# Mutations at a nanobody's interface with peptidyl-tRNA hydrolase

The surface that this nanobody covers on peptidyl-tRNA hydrolase spans two helices and neighboring strands, where charged side chains lie beside hydrophobic ones. All structures and binding effects described here are predicted by computation, and none has been measured.

Target sequence: MKQVICMRHDLKMRRGKQIAQGAHASMAFLSDRLREKGAISLDDFSEVERTWLSAAFAKVCCRIDSEDELMEIHDKAVAAGLEVHLITDSGRTEFHGQPTRTCLAIGPDLAEKIDEITGHLQLL

Starting nanobody sequence: QVQLVESGGGVVQPGRSLRLSCAASGFTISSYMMGWYRQAPGKQRELVAYIMPDDGYTRYADSVKGRFTISRDNSKNTMYLQMNSLKPEDTAVYYCARFGKSARTPMYWGQGTQVTVSS

Structure prediction before any mutation:
Amino acid sequence: MKQVICMRHDLKMRRGKQIAQGAHASMAFLSDRLREKGAISLDDFSEVERTWLSAAFAKVCCRIDSEDELMEIHDKAVAAGLEVHLITDSGRTEFHGQPTRTCLAIGPDLAEKIDEITGHLQLL
Amino acid sequence: QVQLVESGGGVVQPGRSLRLSCAASGFTISSYMMGWYRQAPGKQRELVAYIMPDDGYTRYADSVKGRFTISRDNSKNTMYLQMNSLKPEDTAVYYCARFGKSARTPMYWGQGTQVTVSS
Repeated sequence: MKQVICMRHDLKMRRGKQIAQGAHASMAFLSDRLREKGAISLDDFSEVERTWLSAAFAKVCCRIDSEDELMEIHDKAVAAGLEVHLITDSGRTEFHGQPTRTCLAIGPDLAEKIDEITGHLQLL
Repeated sequence: QVQLVESGGGVVQPGRSLRLSCAASGFTISSYMMGWYRQAPGKQRELVAYIMPDDGYTRYADSVKGRFTISRDNSKNTMYLQMNSLKPEDTAVYYCARFGKSARTPMYWGQGTQVTVSS
């Protein structure tokens, strides 16, 4: 099991901004469920998700070099029925005030399923 | 409480157009990721197009890109699929779907509407 974060390197974000965007993406499946239900427990997760939460908690960060590439990865994850969360930065402090797609997270899920989509990407 | 009702399917000749509708009730359509799926006989259900919540960003499967357009009318709480330049390969039952907020996978499905493209 793993979670993969795909981060736009072409945006030239400062390291701290990249970390914050990646953290948003990684937490999204948890925070979305908490907001929806008001509380969460292990019963709210699939067997694969529970295993990931209980084990090494593996995360991998991959490099993306364009919005088009990021959205192609998103398309494939949605089509495969994988948990995927796309992060759009508001642009208030960067990107000339324009909302900007910065990263996404896929999973947690079986590594083999995620590798079919992201296995060709460079590590960040 | 959540209901999705597709309409607009039919039998058409190749090269013609159809517009599918998905009337939603029990939730605000703009608050959820929505999609169109299709299932041809003997095949797995496949994603055709999706529209993101809020800003309405749209994406398409390669096989329909340039021919199909997903849209929504928030005042009618309805999603659409405009299908132009239809081909026999587009023959399928078309389903609208609402994704989950927490799971980001389809959680609710409509009953389906048949689209048949044949001469």

Numbering is sequential along each chain, with no antibody scheme. Initially, the binder's CDR2 loop meets target M71, H74, D75, V78 and R101, while CDR3 reaches target D32, R33, E36, E83 and H85. Each design is built from and compared with the incumbent, the best design so far.

## F99Y + K101E

The CDR3 pair F99Y + K101E is predicted to be deleterious. Binder F99 originally rests on target V78, and K101 grazes target D32, E36 and H85. The variant cannot be placed reliably. Glutamate may be repelled by those two acids, but the added tyrosine hydroxyl could also be responsible.

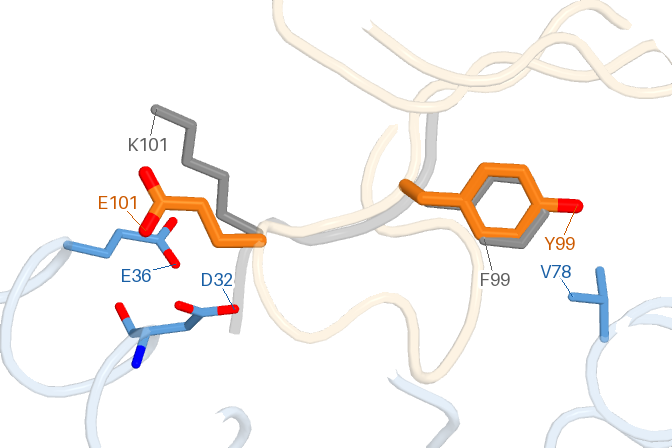
F99Y + K101E near target D32, E36 and V78, with old side chains gray, new ones orange and target residues blue. The close-ups each come from a single predicted structure, whose polar contacts are dashed; the text counts only contacts that most of the models share.

## K101S

K101S is predicted to be neutral, so the starting design stays. Serine contacts target D32 and hydrogen-bonds to E36, perhaps making up for the lysine's lost attraction to these acids.

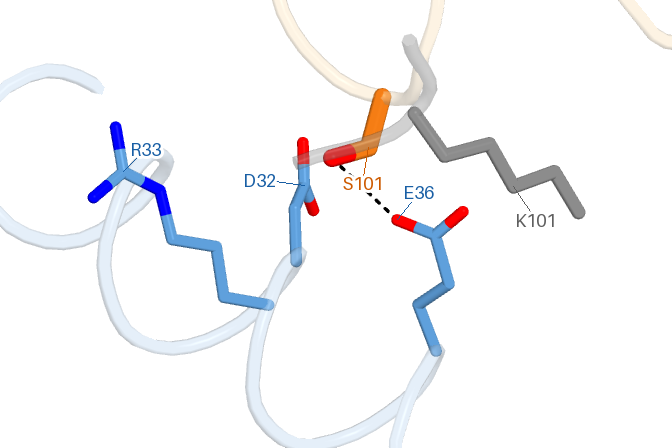
K101S with target D32, R33 and E36.

## R104S

With R104S in CDR3, the modelled interface improves, and this design becomes the incumbent. Arginine's salt bridge to target D32 and packing against E83 and H85 disappear as the pose shifts. Serine hydrogen-bonds to target H74 and pairs backbone to backbone with V84, suggesting that a small residue lets the loop approach the strand. Binder S102 gains a hydrogen bond to target D32, while binder F99 leaves target V78.

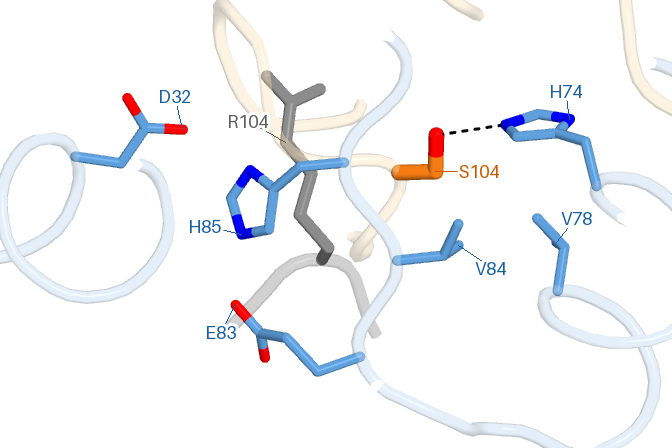
R104S with target D32, H74, E83, V84 and H85.

## P53W + S104I

P53W + S104I is predicted to diminish binding sharply, and no dependable pose emerges. Binder P53 has no stable target contact but may shape CDR2, while isoleucine lacks the hydroxyl that bonds to target H74. Either mutation could account for the loss.

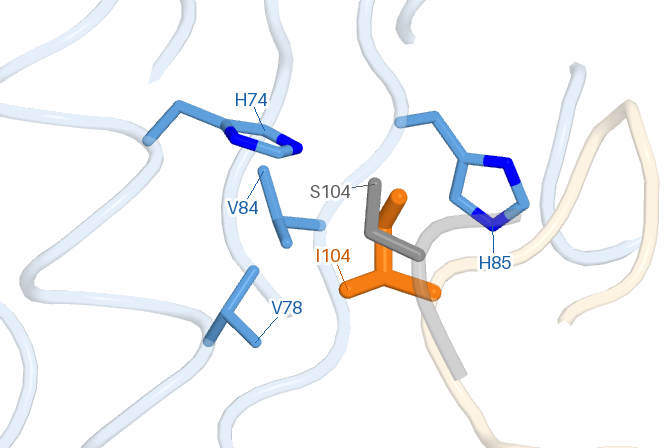
S104I, overlaid on the incumbent's pose, with target H74, V78, V84 and H85.

## M52E

The modelled interface deteriorates greatly with M52E in CDR2. Methionine only brushes target H74, L86 and R101. The variant's placement is uncertain, but partly burying a charge near a leucine is plausibly costly.

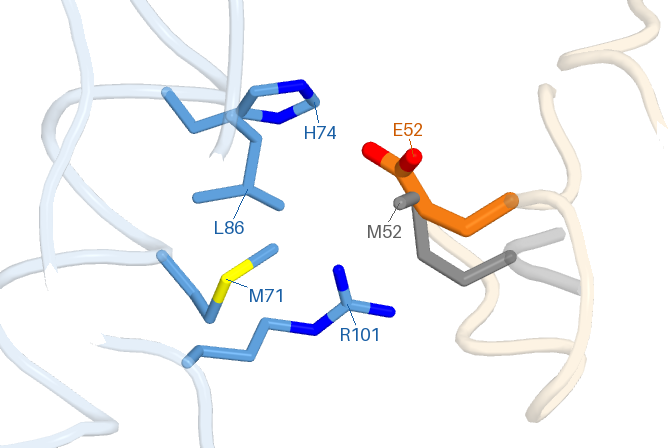
M52E with target M71, H74, L86 and R101.

## R59Y + K101S

R59Y + K101S is predicted to boost binding, and both mutations are carried forward. In CDR2, tyrosine gives up arginine's salt bridge to target D75 but still lies against it, and binder Y57 gains a hydrogen bond to that aspartate. Binder S101 hydrogen-bonds to target D32 and R35, whereas lysine has no persistent contact in this pose. Binder Y50 and F99 also pick up target V78. This comparison cannot divide the credit.

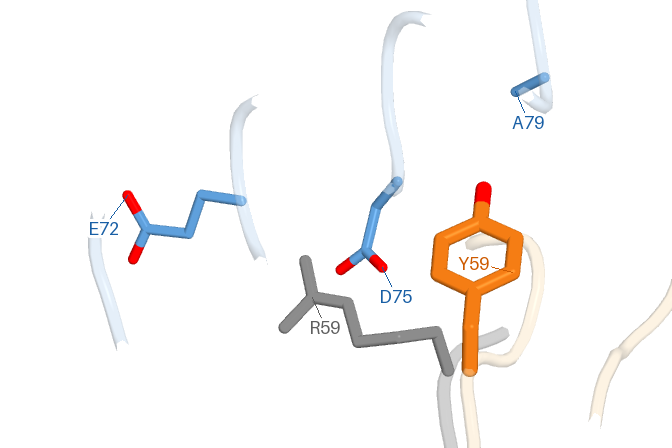
R59Y with target E72, D75 and A79.

## M52F + A103G

The M52F + A103G design is predicted to bind more tightly and takes over as incumbent. Phenylalanine packs against target M71, H74 and L86, apparently filling space that methionine leaves open. Glycine loses alanine's backbone hydrogen bond to target D32 and most of its contact with H85, but may let CDR3 settle differently. Binder T105 and M107 now reach target E83 and R33, respectively, while binder M33 and F99 lose packing. Either mutation may drive the gain.

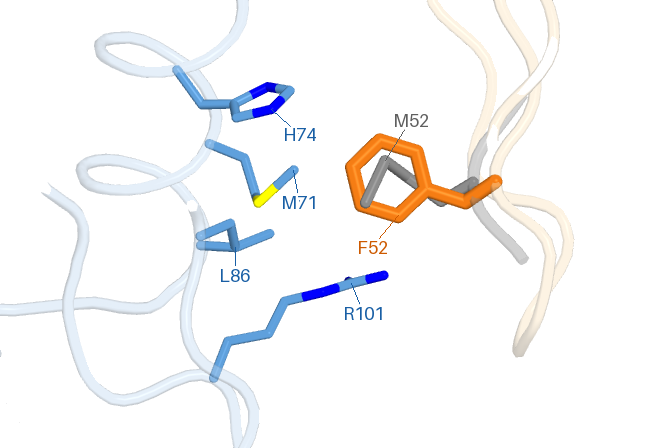
M52F with target M71, H74, L86 and R101.

## S101R + T105N

S101R + T105N leaves predicted binding essentially unchanged and is not kept. The new arginine trades serine's side-chain hydrogen bonds to target D32 and R35 for packing against R35 and a salt bridge to E36. Asparagine still touches target E83, without threonine's hydrogen bond. These exchanges may cancel.

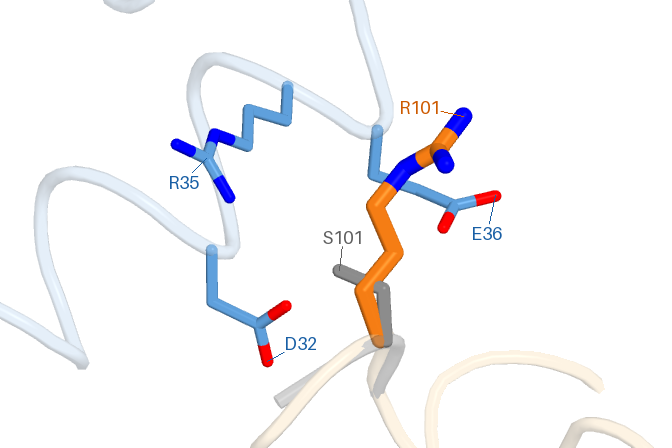
S101R with target D32, R35 and E36.

## G103S + M107A

The predicted effect of G103S + M107A is neutral, and the incumbent stands. Serine adds contact with target H85, while alanine forfeits methionine's packing across target D32, R33 and E36. Either that packing contributes little or the serine compensates.

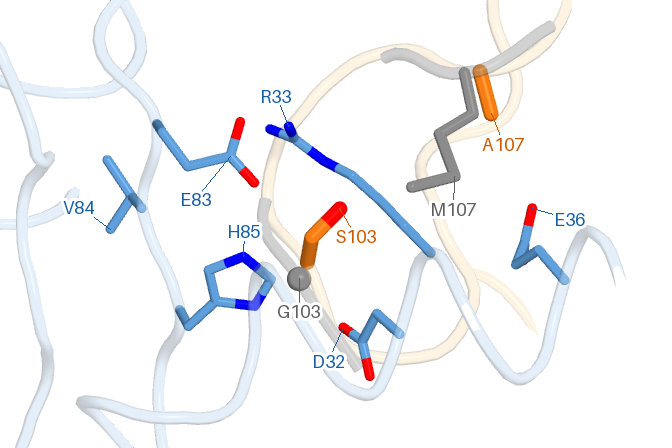
G103S + M107A with target D32, R33, E36 and H85.

## M33W

M33W, in CDR1, is predicted to diminish binding. Tryptophan presses against target H74, which methionine only skims, but binder S104 loses its hydrogen bond and packing there. Binder T105 also loses packing with target E83. The large ring seems to displace a more useful partner, and new CDR3 contacts with target V78, L82 and H85 do not make up for it.

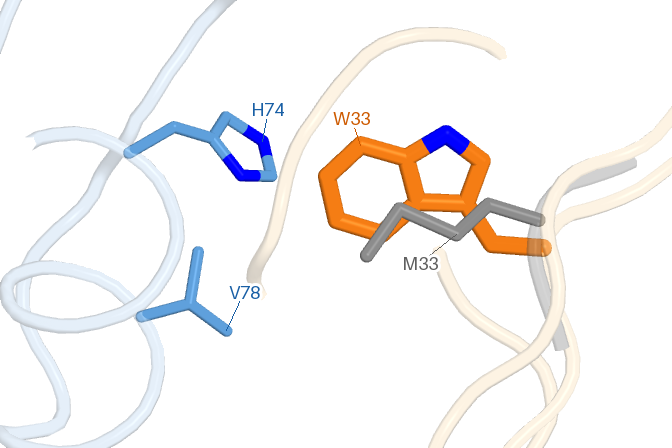
M33W with target H74 and V78.

## F52N + D55P

F52N + D55P is predicted to be strongly deleterious. Asparagine abandons the ring's contacts with target M71, H74 and L86, and proline removes binder D55's salt bridge to target R101. CDR2 thus loses hydrophobic and electrostatic support together, leaving their separate costs unknown.

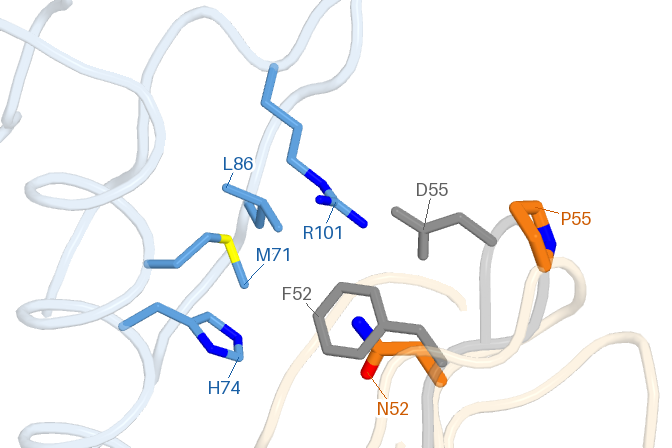
F52N + D55P with target M71, H74, L86 and R101.

## T105V

The modelled interface is about as good with T105V, which is not adopted. Valine, similar in shape to threonine, preserves packing against target E83 without the hydrogen bond, so the hydroxyl appears dispensable.

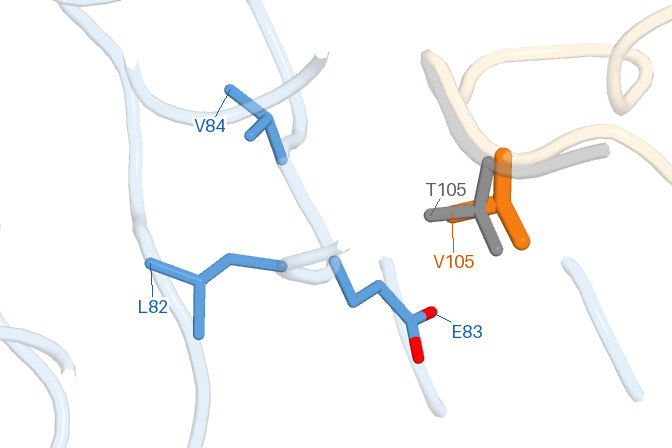
T105V with target L82, E83 and V84.

## Y59R

The Y59R revertant is predicted to bind far more weakly. Arginine restores the salt bridge to target D75 and touches M71, but binder Y57 loses its hydrogen bond and packing with D75, and binder S104 loses packing with target H74. This single mutation isolates the value of Y59 in the incumbent, where it probably leaves the aspartate available to Y57.

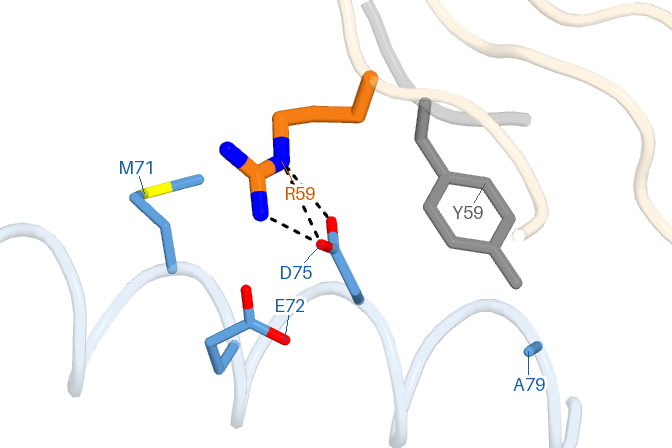
Y59R with target M71, E72, D75 and A79.

## Y57V + S102Y

With Y57V + S102Y, the modelled interface deteriorates severely, leaving no trustworthy pose. Valine cannot reproduce Y57's hydrogen bond to target D75 and may fall short of M71. Binder S102 bonds through its backbone to target D32 and H85, a close approach that tyrosine might obstruct.

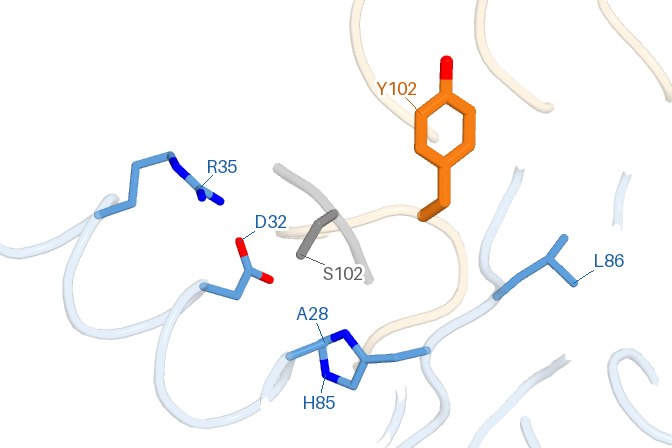
S102Y, overlaid on the incumbent's pose, with target A28, D32, R35, H85 and L86.

## Y57M + S104Y

Y57M + S104Y is predicted to diminish binding greatly, and its pose is unresolved. Methionine lacks the hydroxyl that engages target D75, and tyrosine at binder position 104 may be too bulky beside target H74 and V84. Neither effect is isolated.

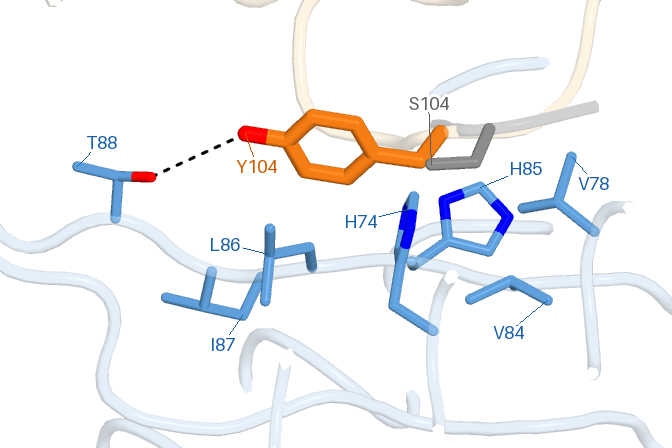
S104Y with target H74, V78, V84 and H85.

## F52E

F52E is predicted to be highly deleterious. Firm packing against target M71, H74 and L86 dwindles to glancing contact, and no salt bridge forms with nearby target R101. Together with the other variants here, this suggests that the patch needs a hydrophobic partner.

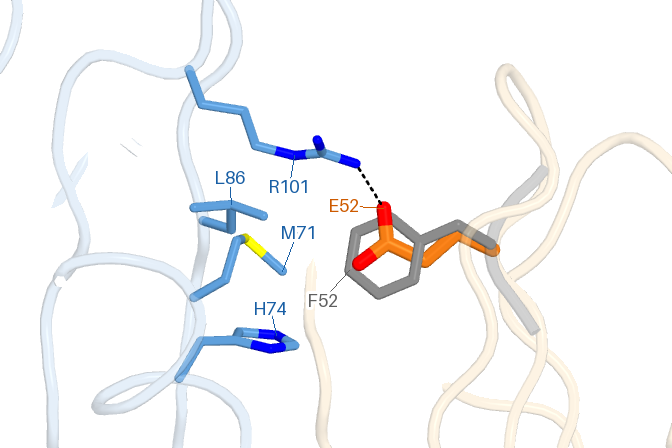
F52E with target M71, H74, L86 and R101.

## M52F + R59Y + K101S + A103G + R104S

The best design overall carries these five mutations and is predicted to bind far more tightly than the starting nanobody, with a confidently modelled interface.

Final sequence: QVQLVESGGGVVQPGRSLRLSCAASGFTISSYMMGWYRQAPGKQRELVAYIFPDDGYTYYADSVKGRFTISRDNSKNTMYLQMNSLKPEDTAVYYCARFGSSGSTPMYWGQGTQVTVSS

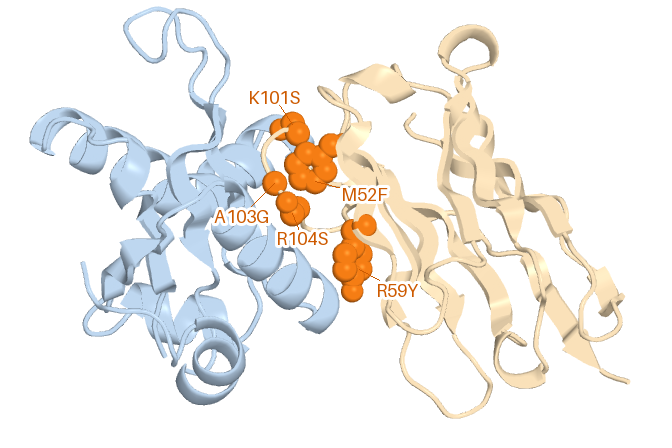
The whole final complex, with the target pale blue, the binder pale orange and side chains that differ from the start as orange spheres.

In CDR2, the predictions favor an aromatic face: F52 against target M71, H74 and L86, with Y50, Y57 and Y59 around target D75. Binder D55 pairs with target R101, and framework L47 covers target V78 and A79, although neither is tested alone.

In CDR3, they favor small residues that appear to let the backbone bond directly to the target. Binder S104 engages target H74 and V84, while binder S101 and S102 engage target D32 and its neighbors. Binder positions 101, 103, 105 and 107 tolerate some variation.

The predictions argue against glutamate at binder position 52, arginine at 59, tryptophan at 33 and probably any bulky residue at 104. At both 59 and 104, they prefer an uncharged side chain that fits its surroundings to one that forms a salt bridge.